The target was a bacterial glutaredoxin domain-containing protein.

Target sequence: MGKIVIYGKDGWPYTQEAREALGPDAEYHDVIKDGLRLTEMLTWSGGTRKVPVIIRDGEASIGWEGGT

Starting nanobody sequence: DVQLVESGGGLVHPGGSLRLSCAASGRTSSIYAVGWFRQAPGKDREFVAAIGWRRSFTYYADSVQGRFTISRDNDKNSVYLQMNSLKPEDTAVYYCAAQREPRDLRLSSEYDYWGRGTQVTVSS

This is the structural model for those sequences.
């Protein structure tokens, strides 16, 4: 459907679970490795640093199945 | 209250394959994820791969991506590491470890239970 973007951190279980569920076509950014992507994430999340932050159809959600 | 026992290590030529097993016993319902770590002589223990115990994820170190496959059989309370295309650099003692809570999969300090290890030697 629309493009999905995942902001997360490598090796964090909820991030890895989200990536597996949303598939390889989802755009993924590790916000520990890339400070610009961290800034993008914070704009979407309203300042919270909890990962994953998932952008779907222009809307952000924080966490994966209740977990950050 | 969780015990982990590794098996399947051995000596293999470069390019060969081995399959490691990690059998869990005790209060296995408390396990969140299982990881494999390895330690070569004179080196720090390094992350290899991890799998969710009842969660749908796997995660691999870059050095083994595409060559190693982690899997589980929850009915047997076991996790497996299929190691293909083995290189001398893969020589190490391999440890199975378990986390009780979601934490950084890459960090050995974040794992609560550890096995005794199994030796893998890749040599001509």

All structures and effects on binding described here came from computer prediction, and none from measurement in a laboratory.

The first mutant combined two substitutions in the nanobody's CDR2, F57Y and Y59S, numbered sequentially along the chain. Phe57 had rested on the target's Pro13, Gln16 and Glu17, and Tyr59 on its Asp10, Gly11 and Gln16. Predicted binding was weaker than for the starting design, which remained the current lead. The mutant had no reliable docked position. Serine may have left too much of the target uncovered, though this pair alone could not assign the blame.

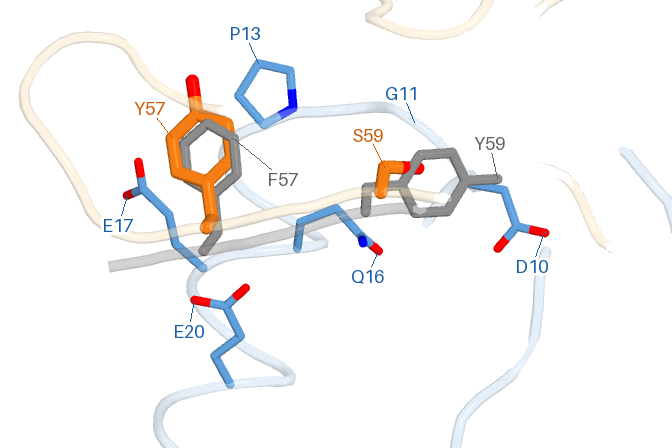
F57Y and Y59S near target Asp10, Gly11, Pro13, Gln16 and Glu17, with old side chains in gray, new ones in orange and target residues in blue. Each close-up shows one of several predicted models, with close polar atoms joined by dashes; the text follows the consensus of the predictions, so the two can differ.

Next came L105D, in CDR3. Leu105 had made a backbone-to-backbone hydrogen bond with the target's Gly11 while lying against Gly11 and Pro13. This substitution weakened predicted binding, and the complex became uncertain. A charged carboxylate was probably a poor partner for glycine and proline, which offer little to compensate for the water it must shed.

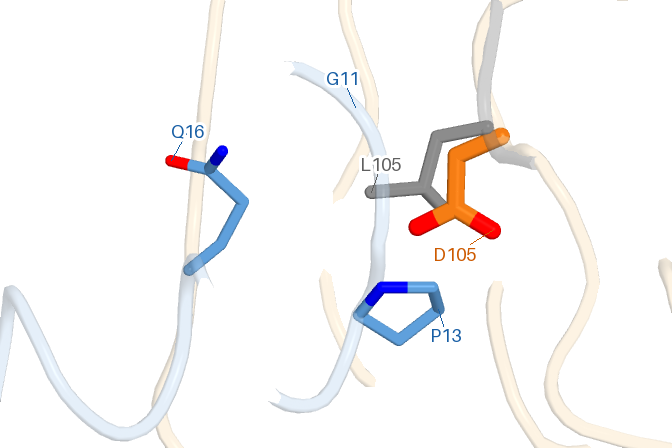
L105D, overlaid on the lead's pose, near target Gly11, Pro13 and Gln16.

Another mutant paired L105G with R55I in CDR2. Leu105 had covered the target's Gly11 and Pro13, and Arg55 had leaned on its Glu17 and formed a salt bridge with it. Again predicted binding came out weaker, with no dependable pose. Isoleucine cannot pair with an acid and glycine has no side chain to pack, so either loss could have mattered.

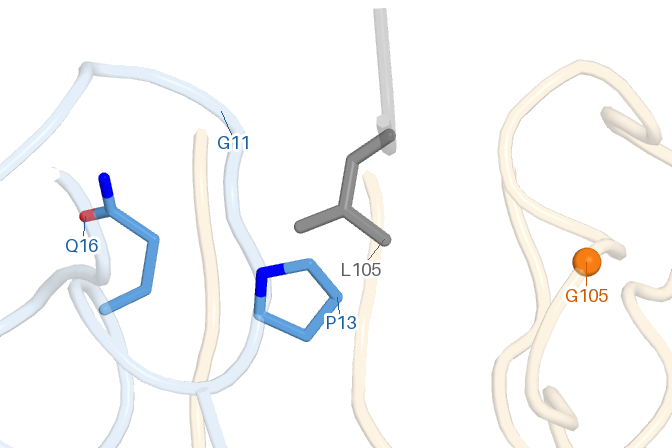
L105G, overlaid on the lead's pose, beside target Gly11, Pro13 and Gln16.

F57Y then returned, this time with R103K in CDR3. Phe57 had sat on the target's Pro13, Gln16 and Glu17, whereas Arg103 had only grazed Gly11, Trp12 and Pro13. Predicted binding was essentially unchanged, and the starting design stayed in front. Both new residues kept their predecessors' contacts, although the binder's Pro102 slipped off Pro13. An extra hydroxyl at 57 thus seemed tolerable, which made Y59S the likelier culprit in the first mutant.

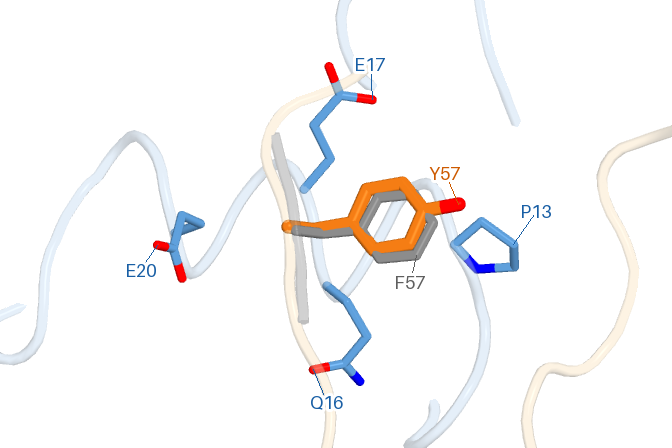
F57Y with target Pro13, Gln16, Glu17 and Glu20.

R103F and D104H altered neighboring CDR3 residues. Arg103 and Asp104 had both brushed the target's Gly11 and Trp12, with Arg103 also just reaching Pro13. The result was weaker predicted binding and no trustworthy placement. Such light contacts did not explain it; perhaps these charged residues helped to shape the loop.

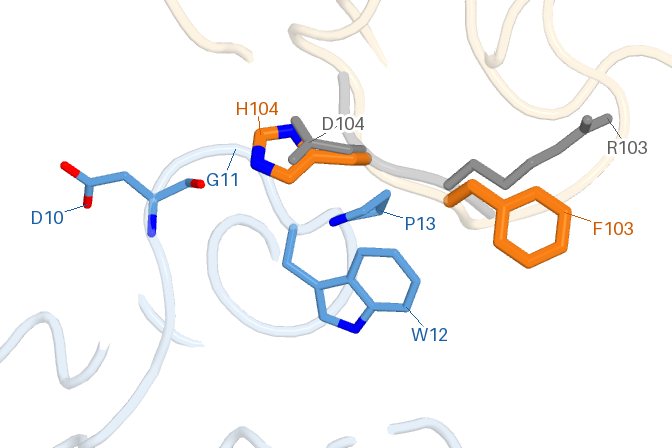
R103F and D104H, overlaid on the lead's pose, near target Asp10, Gly11, Trp12 and Pro13.

In CDR1, Y32F removed the hydroxyl from a tyrosine that had rested on the target's Pro13. Predicted binding was stronger, and this mutant became the current lead. Phe32 touched both Pro13 and Tyr14. The binder's Arg55 now also lay against Tyr14 and hydrogen-bonded to the backbone of the target's Trp64 and Glu65, while Pro102 lost touch with Pro13. A purely nonpolar ring plausibly settled more easily against the proline and tyrosine rings, allowing its neighbors to adjust.

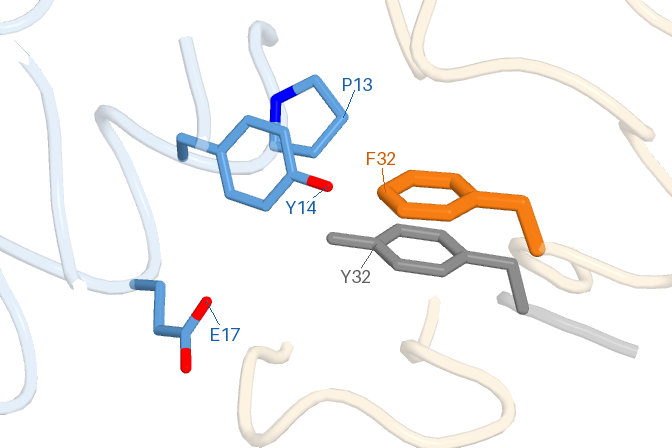
Y32F beside target Pro13, Tyr14 and Glu17.

On that new background, L105W and R106Y put two aromatic residues into CDR3. Leu105 had held the target's Gly11 and Pro13, and Arg106 had contacted Asp10 and Gly11, hydrogen-bonding to the Asp10 backbone. Predicted binding became much weaker, and no convincing complex emerged. The large rings may have crowded a spot where the two backbones needed to approach closely.

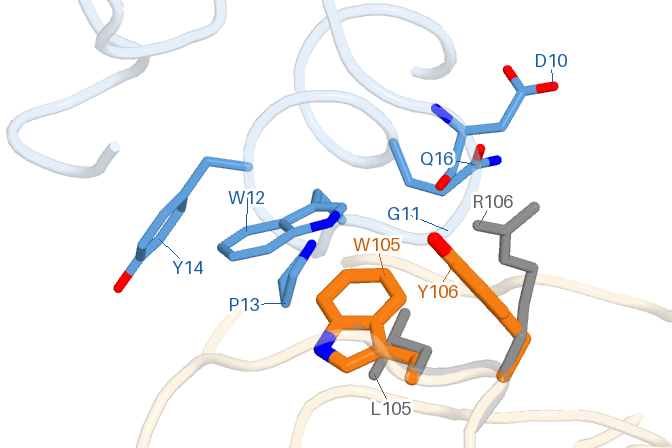
L105W and R106Y, overlaid on the lead's pose, near target Asp10, Gly11, Trp12 and Pro13.

Back in CDR2, R55S was combined with F57M. Arg55 had linked the target's Glu17, Tyr14 and the backbone of Trp64 and Glu65, while Phe57 had covered Pro13, Gln16 and Glu17. This mutant was far weaker in predicted binding and could not be placed with confidence. Serine lacks arginine's reach and charge, and methionine lacks a flat aromatic face, so both may have contributed.

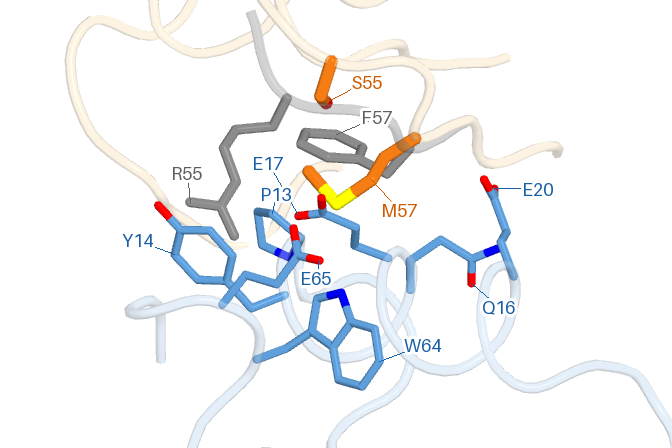
R55S and F57M, overlaid on the lead's pose, with target Pro13, Tyr14, Gln16, Glu17, Trp64 and Glu65.

The following mutant carried T58R in CDR2 and Q99M in CDR3. Thr58 had hydrogen-bonded to the target's Glu20 through both backbone and side chain; Gln99 had made no lasting contact with the target. Predicted binding strengthened, and both substitutions passed into the current lead. Arg58 kept the backbone bond and formed a salt bridge with Glu20, and the binder's Ser56 gained a hydrogen bond to Glu17. Met99 stayed clear of the target. The new charge pair was the natural explanation, although an indirect effect of Met99 could not be excluded.

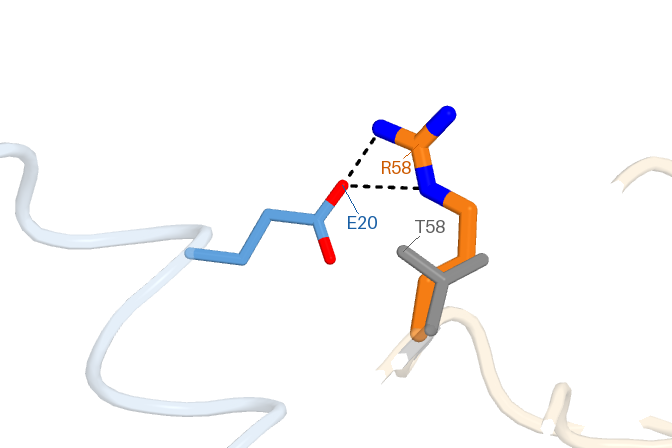
T58R next to target Glu20.

L105V and R106M were then tried together. Leu105 had been the partner of the target's Gly11 and Pro13, and Arg106 of Asp10 and Gly11. Much weaker predicted binding followed, with the pose left unresolved. Valine is shorter than leucine and branches nearer the backbone, which may have spoiled the fit. The share due to Met106 was unknown.

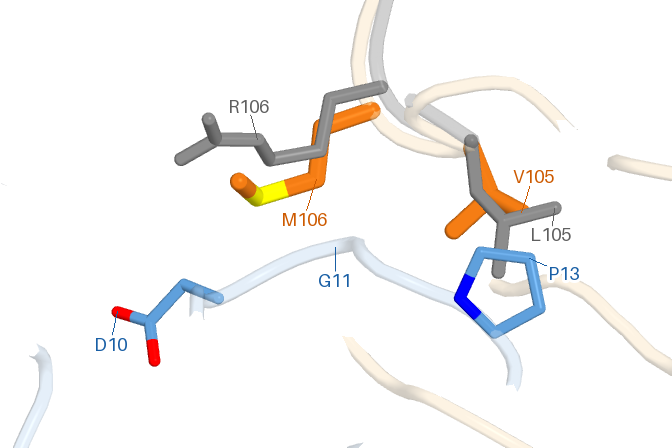
L105V and R106M near target Asp10, Gly11 and Pro13.

F32W enlarged the CDR1 ring that had lain on the target's Pro13 and Tyr14. Predicted binding was weaker than the current lead's. Trp32 still touched both residues, and the binder's Tyr59 picked up a contact with Asp10, but Ser56 lost its hydrogen bond to Glu17. The bulkier ring may have nudged the nanobody out of its best alignment.

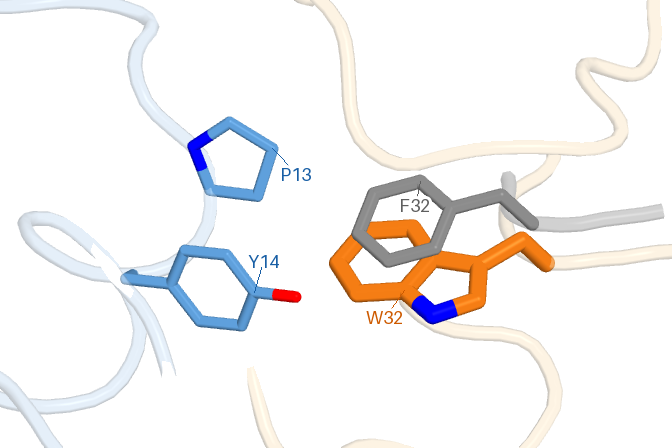
F32W against target Pro13 and Tyr14.

Then came F57S with D104E. Phe57 had spanned the target's Pro13, Gln16 and Glu17, and Asp104 had only skimmed Asp10, Gly11 and Trp12. Here predicted binding weakened sharply, and no well-defined complex remained. Since D104E preserved the charge and tyrosine had been tolerated at 57, losing the aromatic ring seemed the more probable cause.

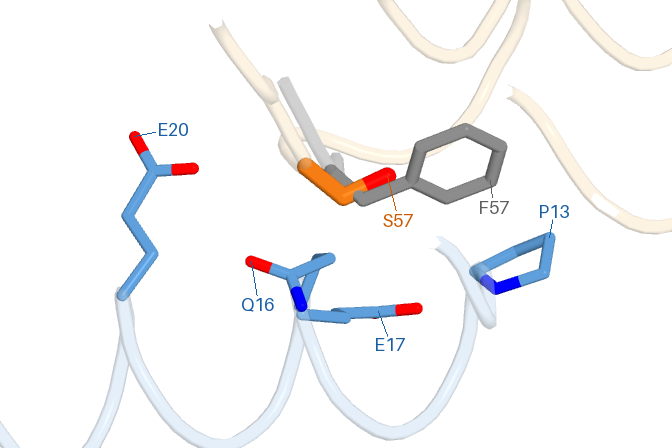
F57S with target Pro13, Gln16, Glu17 and Glu20.

F32N and R103T replaced the ring on the target's Pro13 and Tyr14, and the arginine at the fringe of Gly11, Trp12 and Pro13. The pair gave far weaker predicted binding and an uncertain pose. A small polar amide would be a poor stand-in for phenylalanine on that surface, but the shorter, uncharged residue at 103 might also have hurt.

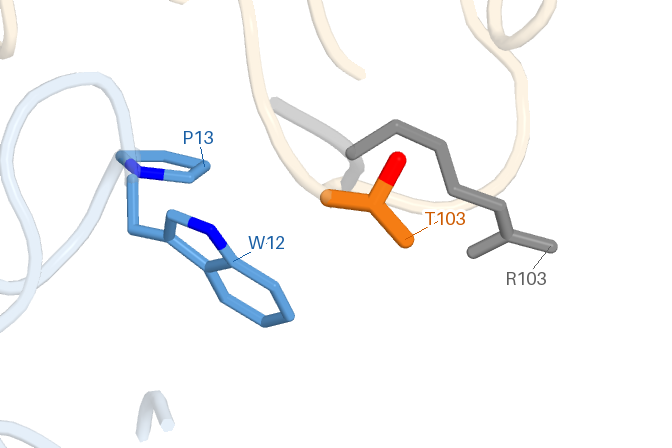
R103T near target Trp12 and Pro13.

Y59Q was coupled with R103V. In the current lead, Tyr59 had lain on the target's Gly11 and Gln16, with Arg103 still at the edge of Gly11, Trp12 and Pro13. Predicted binding was much weaker here too, without a credible docking arrangement. Both mutants lacking the ring at 59 had now lost ground, as had all those lacking a positive charge at 103, yet neither position had been changed alone.

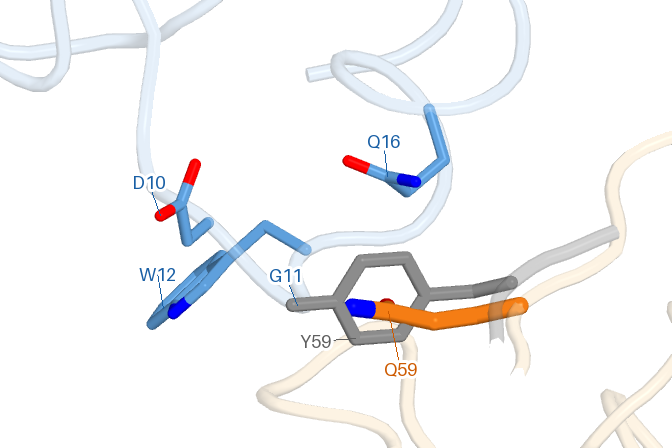
Y59Q beside target Asp10, Gly11, Trp12 and Gln16.

Next, S56G in CDR2 was joined with R106P in CDR3. Ser56 had hydrogen-bonded to the target's Glu17, and Arg106 had touched Asp10 and Gly11 and bonded to the Asp10 backbone. Predicted binding was much stronger, and the mutant took over as the current lead with both substitutions. Gly56 bonded to Glu17 through its backbone, while Pro106 rested on Gly11 and gave up the bond to Asp10. Elsewhere in the binder, Asp104 formed a salt bridge with the target's Lys9 and settled against Trp12, and Tyr59 reached Asp10. Proline may have stiffened CDR3 in a useful shape, and glycine may have eased the CDR2 turn, but their contributions could not be separated.

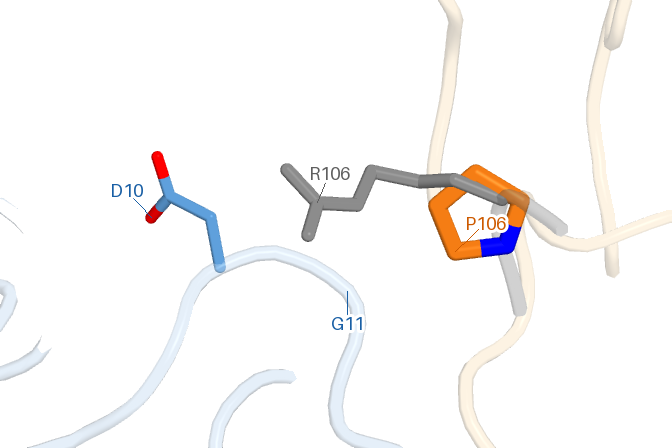
R106P beside target Asp10 and Gly11.

L105T put a small polar residue in place of the leucine that had bonded to the target's Gly11 and covered Gly11 and Pro13. Predicted binding turned out far weaker. Thr105 kept the backbone bond and the Pro13 contact, and even added a hydrogen bond to the Gly11 backbone. However, it no longer packed against Gly11, and the binder's Gly56 lost its bond to Glu17. Apparently a new hydrogen bond could not replace leucine's nonpolar bulk.

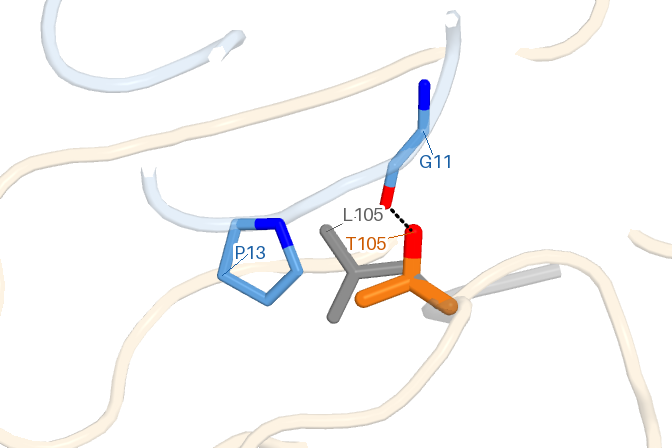
L105T with target Gly11 and Pro13.

G56Y was combined with L105V. Gly56 had offered its backbone to the target's Glu17, and Leu105 had held Gly11 and Pro13. This mutant had weaker predicted binding than the current lead. Val105 preserved leucine's contacts, while Tyr56 lost the Glu17 bond and leaned on Glu20, as Arg58 now also did. The binder's Asp104 came away from Trp12. Either a bulky residue in the turn or valine's shorter reach could have been responsible.

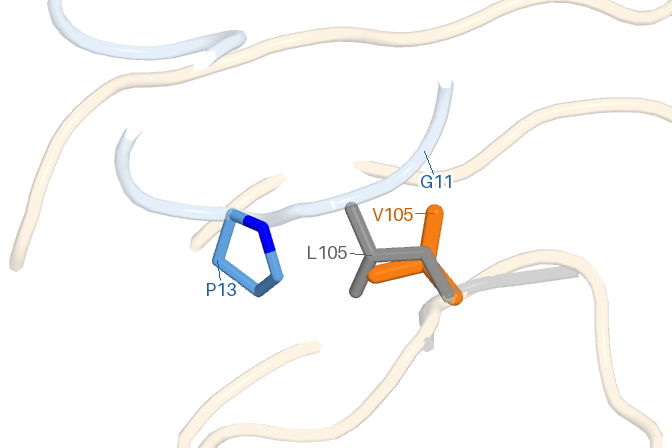
L105V with target Gly11 and Pro13.

The best design overall therefore carried Y32F, S56G, T58R, Q99M and R106P. Its predicted binding was much stronger than the starting nanobody's, and its interface was modelled with confidence.

Final sequence: DVQLVESGGGLVHPGGSLRLSCAASGRTSSIFAVGWFRQAPGKDREFVAAIGWRRGFRYYADSVQGRFTISRDNDKNSVYLQMNSLKPEDTAVYYCAAMREPRDLPLSSEYDYWGRGTQVTVSS

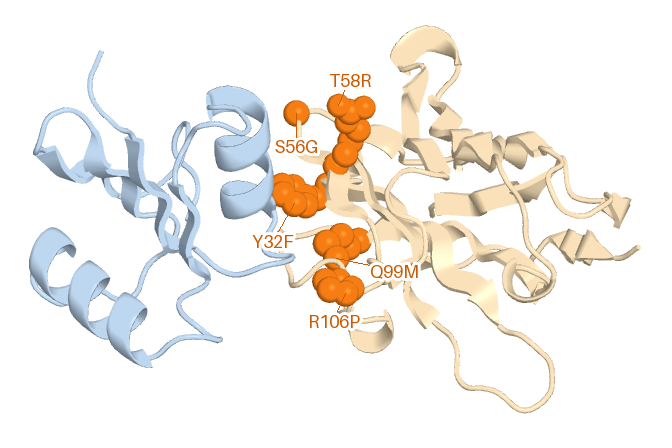
The whole final complex, with the target in pale blue, the binder in pale orange and side chains that differ from the start as orange spheres.

Taken together, the predictions favored nonpolar cover for the target's Gly11, Pro13 and Tyr14. Leucine at binder position 105 did this alongside a backbone bond to Gly11, and every mutant that replaced it fared worse. Position 32 preferred phenylalanine to tyrosine or tryptophan, and Pro102 also lay on Tyr14. Aromatic rings appeared to suit positions 57 and 59, over the target's Gln16 and its neighbors.

Around that core, the predictions favored complementary charges: Arg55 for the target's Glu17, with further bonds to the Trp64 and Glu65 backbone, Arg58 for Glu20, and Asp104 for Lys9. Glycine at 56 and proline at 106 were favored as a pair, and a long positive side chain looked safest at 103. They argued against small or polar replacements at 32, 57, 59 and 105, oversized rings at 32 and possibly 105, and removing the arginine at 55, though much of that evidence came from paired substitutions.